# Designing a nanobody against a DUF4157 protein

The target was a DUF4157 domain-containing protein from Cyanobacteriota.

Target sequence: MPLVRSLRQAGYTVLFAKPPVQGAYGATNARKKMVWLAPITVELGIARQALIHEAVHAAQGCPKGKLTTIGWSYGLLPVVEREMKGVLYRNYPHAKHDVEREAFMMQGHPKAFELIAAALKQRCR

Starting nanobody, numbered sequentially like the target: QVQLQESGGGLVQAGGSLRLSCAASGSILSLYVVTWYRQAPGKQREWVATMKLDGSTKYASSVEGRFTLSRDNAKNTVYLQMNSLKPEDTAVYYCNLGFPHFRYWGQGTQVTVSS

This is the structural model for those sequences.
Amino acid sequence: MPLVRSLRQAGYTVLFAKPPVQGAYGATNARKKMVWLAPITVELGIARQALIHEAVHAAQGCPKGKLTTIGWSYGLLPVVEREMKGVLYRNYPHAKHDVEREAFMMQGHPKAFELIAAALKQRCR
Amino acid sequence: QVQLQESGGGLVQAGGSLRLSCAASGSILSLYVVTWYRQAPGKQREWVATMKLDGSTKYASSVEGRFTLSRDNAKNTVYLQMNSLKPEDTAVYYCNLGFPHFRYWGQGTQVTVSS
Repeated sequence: MPLVRSLRQAGYTVLFAKPPVQGAYGATNARKKMVWLAPITVELGIARQALIHEAVHAAQGCPKGKLTTIGWSYGLLPVVEREMKGVLYRNYPHAKHDVEREAFMMQGHPKAFELIAAALKQRCR
Repeated sequence: QVQLQESGGGLVQAGGSLRLSCAASGSILSLYVVTWYRQAPGKQREWVATMKLDGSTKYASSVEGRFTLSRDNAKNTVYLQMNSLKPEDTAVYYCNLGFPHFRYWGQGTQVTVSS
């Protein structure tokens, strides 16, 4: 999986194991340079989407371990943007909305692997 | 808060068909991974089918070719069309909306297939 290689080249340990967060399909600890992908995601057919989400956070956490936005721009339909705002308000503290929005946006992006790999290389040295 | 309602369950004879619905209020289903699970009495909950964010679908081998997922964006509803039903398909069927860090579950709808 090319994105896993990019994460490892950026200094991340990638674990195919239950994340430390109950009920999560994936997690990223940028300070410790760790990414989890739950094995159940393969059975569910969502491993790609879950990995993309966590790899965005891995890139956002470079170089210092604090998440900052990459700054990607990708047009979403207005109705999709409105629903995403609602998901963010219901499920995440306000301080995390911009970084989570980027991760959710990339799950549907046709060039997600390429863009994330480039961000990892640029930001994680 | 997102609320899920499954419907369309019932009693049907073997070889028959049912269409289950998963409707969400306060949400747009295209932003979630939509998954159907089922649980028969005394058994663990098992995965049945998944509609991914890009609209593509994946099925458990036990149902592939018989079950079909579809989506009606106007009604914000995902359907599970179940054909050629067998007694072993008897279960409570659950719809699940998932993102990497959280999931929403419905209450379930009973499907009973008699021989």

Every structure and effect here came from computational prediction, with nothing measured at the bench.

## CDR2 and its surroundings

The first round put leucine in place of the binder's Thr35, glutamate in place of Thr50 and leucine in place of Lys52. Thr35 had grazed the target's Leu44, while Thr50 and Lys52 had hydrogen-bonded to the backbone of Leu44 and Gly45, respectively. Predicted binding weakened, and the start remained the best design so far. No reliable complex emerged, perhaps because neither replacement in CDR2 could donate those bonds.

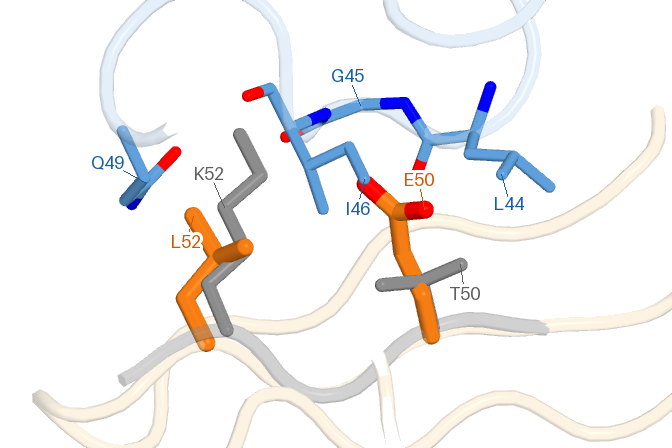
Leu52 and Glu50, overlaid on the earlier pose near target Leu44 and Gly45, with old side chains gray, new ones orange and target residues blue. Throughout, dashed lines are the polar contacts of just the one model drawn; a bond that most other predictions lack is treated as absent in the text.

## The CDR1 and CDR3 loops

Next came phenylalanine in place of Leu31, isoleucine in place of Pro100 and glutamine in place of His101. Leu31 had rested on the target's Glu83 and Met84. Pro100 had met its His53 and Phe104 and made a backbone hydrogen bond with its Tyr25, while His101 had bonded to its Glu54 and Tyr92. This was a poorer predicted binder and was dropped. Its placement was uncertain, leaving the cause open.

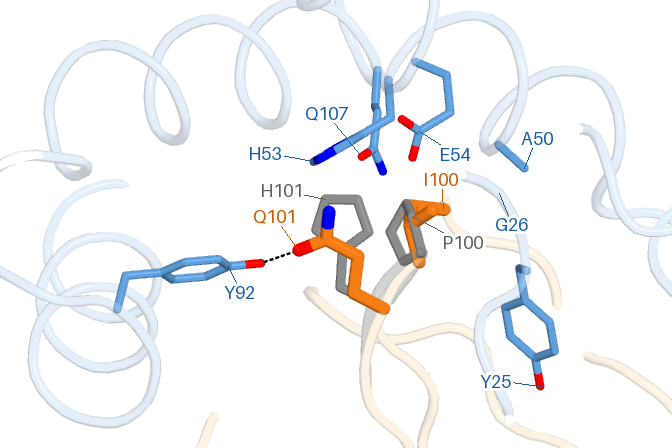
Ile100 and Gln101 near target Tyr25, His53, Glu54 and Tyr92.

Round three tried tyrosine in place of Gly26, arginine in place of Ser27 and glutamine in place of Arg103. Gly26 had brushed the target's Glu83 and Arg90, Ser27 had hydrogen-bonded to Glu83, and Arg103 to Tyr25 and the Gly23 backbone. The variant was predicted to bind much more tightly and became the best design so far.

Tyr26 lay against the target's Val87 and Arg90 and bonded to Asn91, while Arg27 held Glu83 through a backbone bond. Gln103 kept the Gly23 bond and still leaned on Tyr25, though without bonding to it. The bonds from the binder's Thr50 and Lys52 disappeared. This round alone could not tell us which substitution mattered.

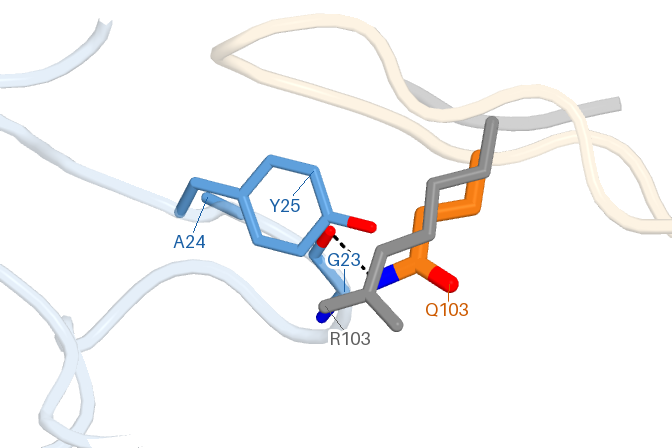
Glutamine in place of Arg103, beside target Gly23, Ala24 and Tyr25.

Round four made one substitution, asparagine in place of Pro100, the residue against the target's Tyr25, His53 and Phe104. It underperformed in silico and was set aside. Yet asparagine kept those contacts and added a hydrogen bond to His53, so the contacts did not explain the loss. Proline's ring may have held the loop in a useful shape.

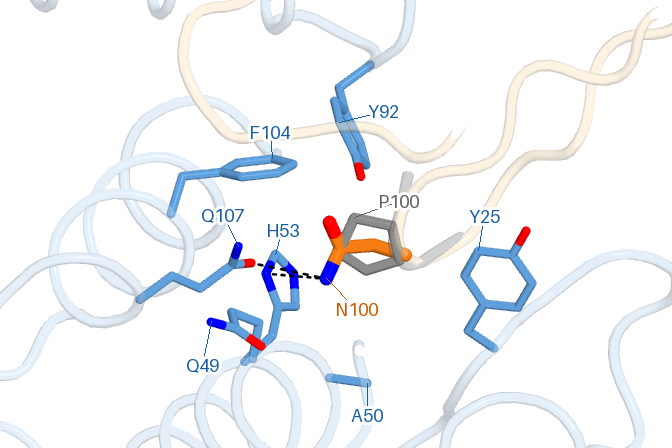
Asparagine in place of Pro100, near target Tyr25, His53 and Phe104.

Serine in place of that same proline came next, with tryptophan in place of Tyr32 and leucine in place of Val33. Tyr32 had no consistent partner by then, and Val33 had touched the target's Ile46. The modelled interaction got much weaker, and all three were discarded. No dependable pose was found, though a looser CDR3 or a crowded CDR1 was plausible.

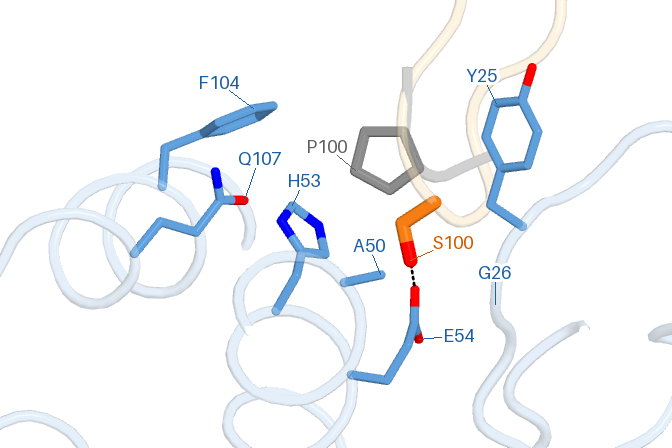
Serine in place of Pro100, near target Tyr25, His53 and Phe104.

Round six combined leucine in place of Tyr26, proline in place of Ile28 and leucine in place of Pro100. Tyr26 had spanned the target's Val87, Arg90 and Asn91, Ile28 had skimmed Glu83, and Pro100 had sat by His53. The set was predicted to impair binding severely and was rejected. The complex was unresolved, but adding one proline and removing another could have reshaped both loops.

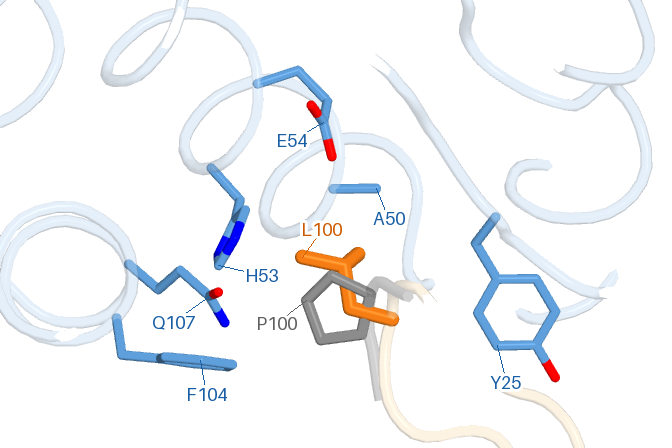
Leucine in place of Pro100, near target Tyr25, His53 and Phe104.

Round seven tested phenylalanine in place of Tyr26, the partner of the target's Asn91, and isoleucine in place of Leu31, which had touched its Glu83, Met84 and Phe104. The pair was predicted to bind more weakly and was not kept. Phe26, lacking a hydroxyl, lost the Asn91 bond and only grazed Arg90. Ile31 met Met84 and Val87 but no longer Glu83 or Phe104, so leucine's shape may have fitted better.

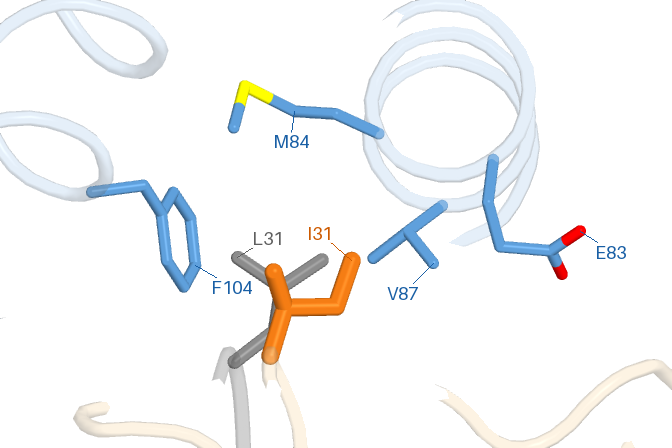
Isoleucine in place of Leu31, among target Glu83, Met84, Val87 and Phe104.

The same positions then received tryptophan in place of Tyr26 and lysine in place of Leu31, along with asparagine in place of Thr35, at the edge of the target's Leu44. The result, a far poorer predicted binder, was abandoned. It had no trustworthy pose, although a charge at position 31 would probably have suited that largely hydrophobic patch badly.

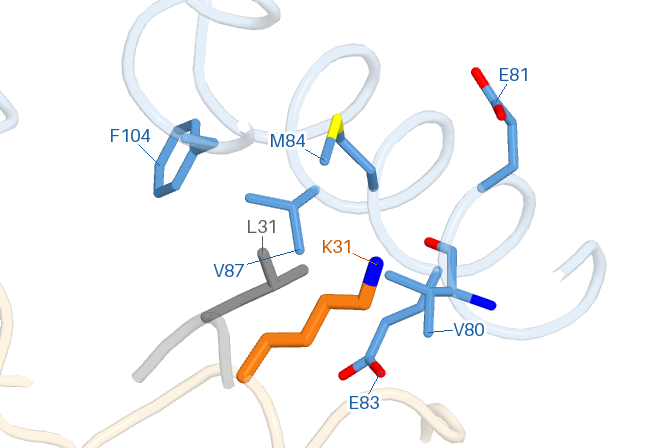
Lysine in place of Leu31, overlaid on the earlier pose near target Glu83, Met84 and Phe104.

## Around the target's Tyr92

Round nine used methionine in place of Leu53, which had touched the target's Gln49, and lysine in place of Phe102, which had covered its Asn91 and Tyr92. Modelled binding weakened, so neither stayed. Met53 reached both Gln49 and Gln107, but Lys102 only brushed Gly23 and Asn91. Losing the aromatic contact with Tyr92 seemed the likelier cause.

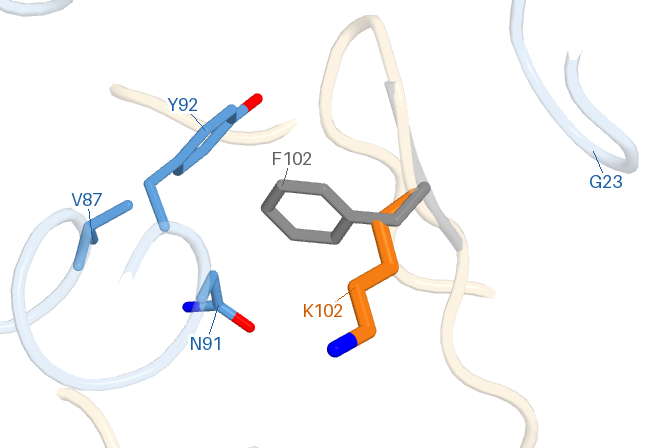
Lysine in place of Phe102, near target Gly23, Asn91 and Tyr92.

Tyrosine in place of that phenylalanine followed, with aspartate in place of Thr50 and arginine in place of Phe99. Thr50 had lightly met the target's Leu44, and Phe99 had lain on its Val87. This variant badly underperformed in silico and was dropped. No convincing complex formed, possibly because charges had arrived beside hydrophobic residues.

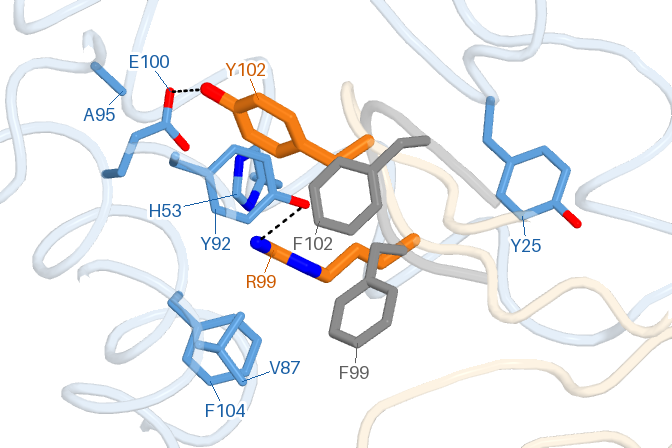
Tyr102 and Arg99 near target Val87, Tyr92 and Phe104.

Round eleven changed only that position over the target's Asn91 and Tyr92, with leucine in place of Phe102. The design was predicted to bind far more weakly, and phenylalanine stayed. There was no credible pose to inspect, but hydrophobicity alone apparently fell short of a flat aromatic ring.

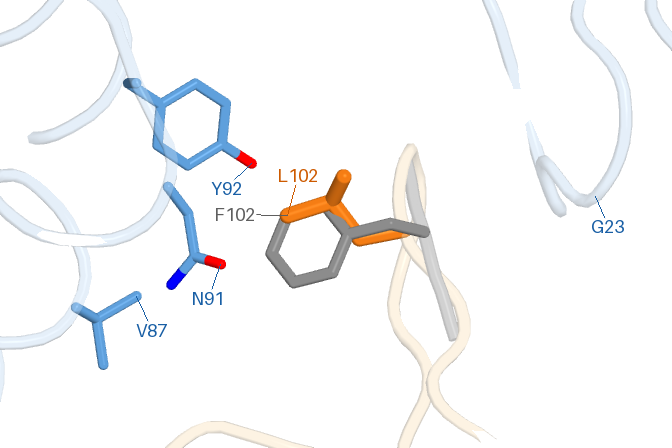
Leucine in place of Phe102, near target Asn91 and Tyr92.

Round twelve brought isoleucine in place of Leu29 and phenylalanine in place of both Pro100 and His101. Leu29 had touched the target's Glu83, Pro100 its His53, and His101 had bonded to its Glu54 and Tyr92. Predicted binding fell sharply, and none was retained. The pose was uncertain, though phenylalanine could not have supplied histidine's hydrogen bonds.

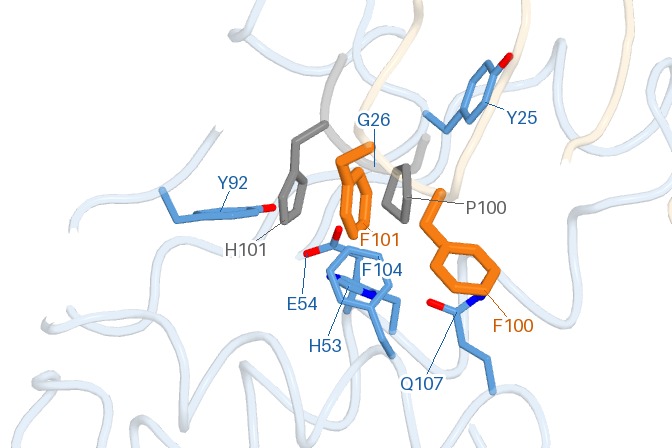
Phe100 and Phe101 near target Tyr25, His53, Glu54 and Tyr92.

Then came tryptophan alone in place of His101, the link to the target's Glu54 and Tyr92. The modelled interaction became far weaker, so histidine remained. Without a settled complex, we could only infer that the site needed histidine's compact ring and its particular arrangement of nitrogens.

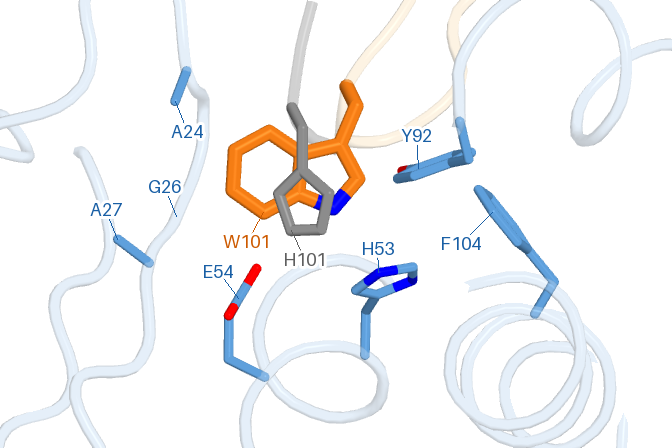
Tryptophan in place of His101, near target His53, Glu54 and Tyr92.

## Along the helix from Glu83 to Asn91

Round fourteen placed glutamine in place of Arg27, alanine in place of Pro100 and aspartate in place of Tyr104. These had bonded to the target's Glu83, Tyr25 and Asn91, respectively. The combination was a much poorer predicted binder and was discarded. It gave no reliable pose and, like every design lacking Pro100, may have lost useful loop rigidity.

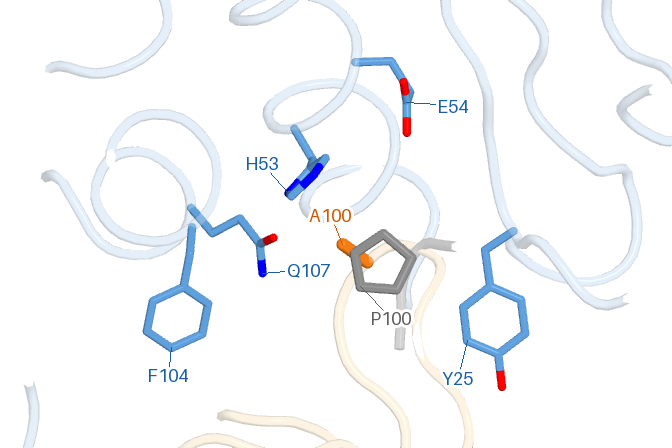
Alanine in place of Pro100, near target Tyr25, His53 and Phe104.

Round fifteen put glycine back in place of Tyr26, which had contacted the target's Val87, Arg90 and Asn91. This was predicted to improve binding, giving a new best design so far. Gly26 merely skimmed Glu83, while the binder's Trp47 gained contact with the target's Glu43. Glycine's flexibility may have let the nanobody settle better. The gain in round three therefore appeared to rest on Arg27, Gln103 or both.

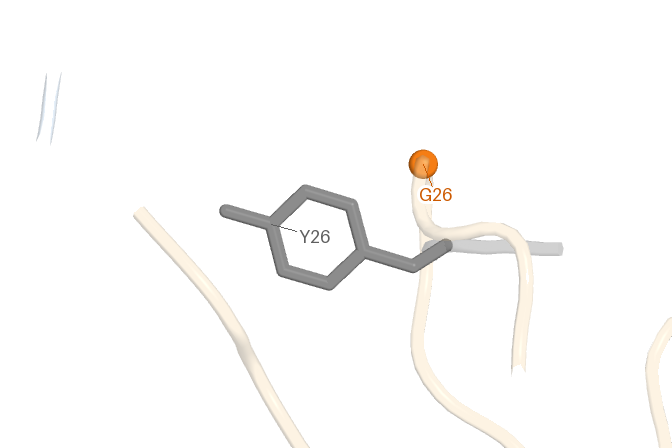
Glycine in place of Tyr26, with the old binder overlaid on the new pose and no target residue near enough to draw.

Round sixteen introduced serine in place of Arg27, which now sat close to the target's similarly charged Arg90, and arginine in place of Ile28, which had rested on its Glu83. The variant outperformed the best design so far in silico, and both substitutions were kept.

Ser27 grazed the target's Val87, and Arg28 lay against Glu83. The binder's Gly26 gained a backbone bond to Arg90 and its Phe99 reached Met84, while Pro100 lost contact with Phe104. Moving the positive charge along probably eased repulsion while keeping it near an acidic residue, though the two substitutions were not tested separately.

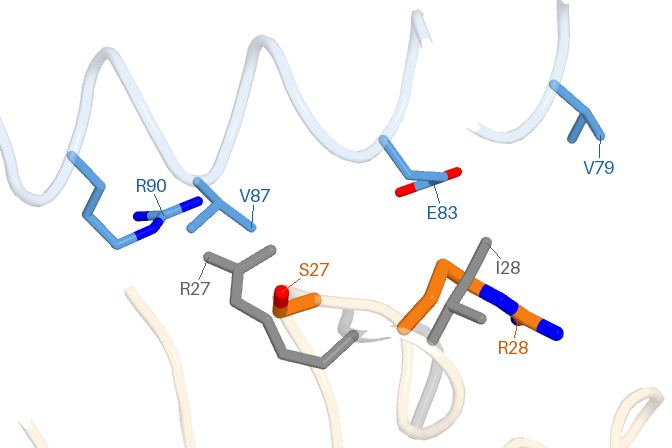
Ser27 and Arg28 near target Glu83, Val87 and Arg90.

## What the target favored

That design was the best overall, with a confidently modelled interface and much tighter predicted binding than the start. It differed only by arginine in place of Ile28 and glutamine in place of Arg103.

Final sequence: QVQLQESGGGLVQAGGSLRLSCAASGSRLSLYVVTWYRQAPGKQREWVATMKLDGSTKYASSVEGRFTLSRDNAKNTVYLQMNSLKPEDTAVYYCNLGFPHFQYWGQGTQVTVSS

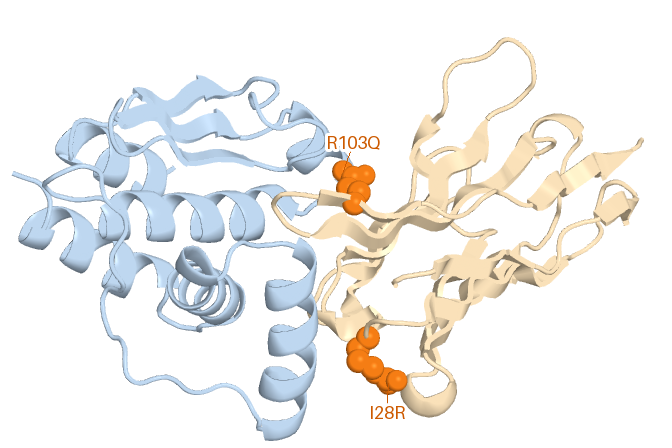
The final complex, target pale blue and binder pale orange, with side chains that differ from the start as orange spheres.

The predictions favored a largely preserved CDR3. That meant a rigid Pro100 by the target's Tyr25 and His53, His101 bonding to its Glu54 and Tyr92, and an aromatic Phe102 over its Asn91 and Tyr92. Around these, the binder's Phe99 covered a hydrophobic patch, Gln103 bonded to the target's Gly23 backbone, and Tyr104 to its Asn91.

In CDR1, they favored glycine at 26, leucine at 31, and a positive charge at 28, beside the target's Glu83, with a small neutral residue at 27. The binder's Trp47, Lys52 and Lys58 held the target's stretch from Val42 to Ile46, the lysines bonding to its backbone.

The predictions argued against replacing Pro100, His101 or Phe102 and against bulk at 26. On the weaker evidence of combined substitutions, they also discouraged charges on the hydrophobic patches or a positive charge near the target's Arg90.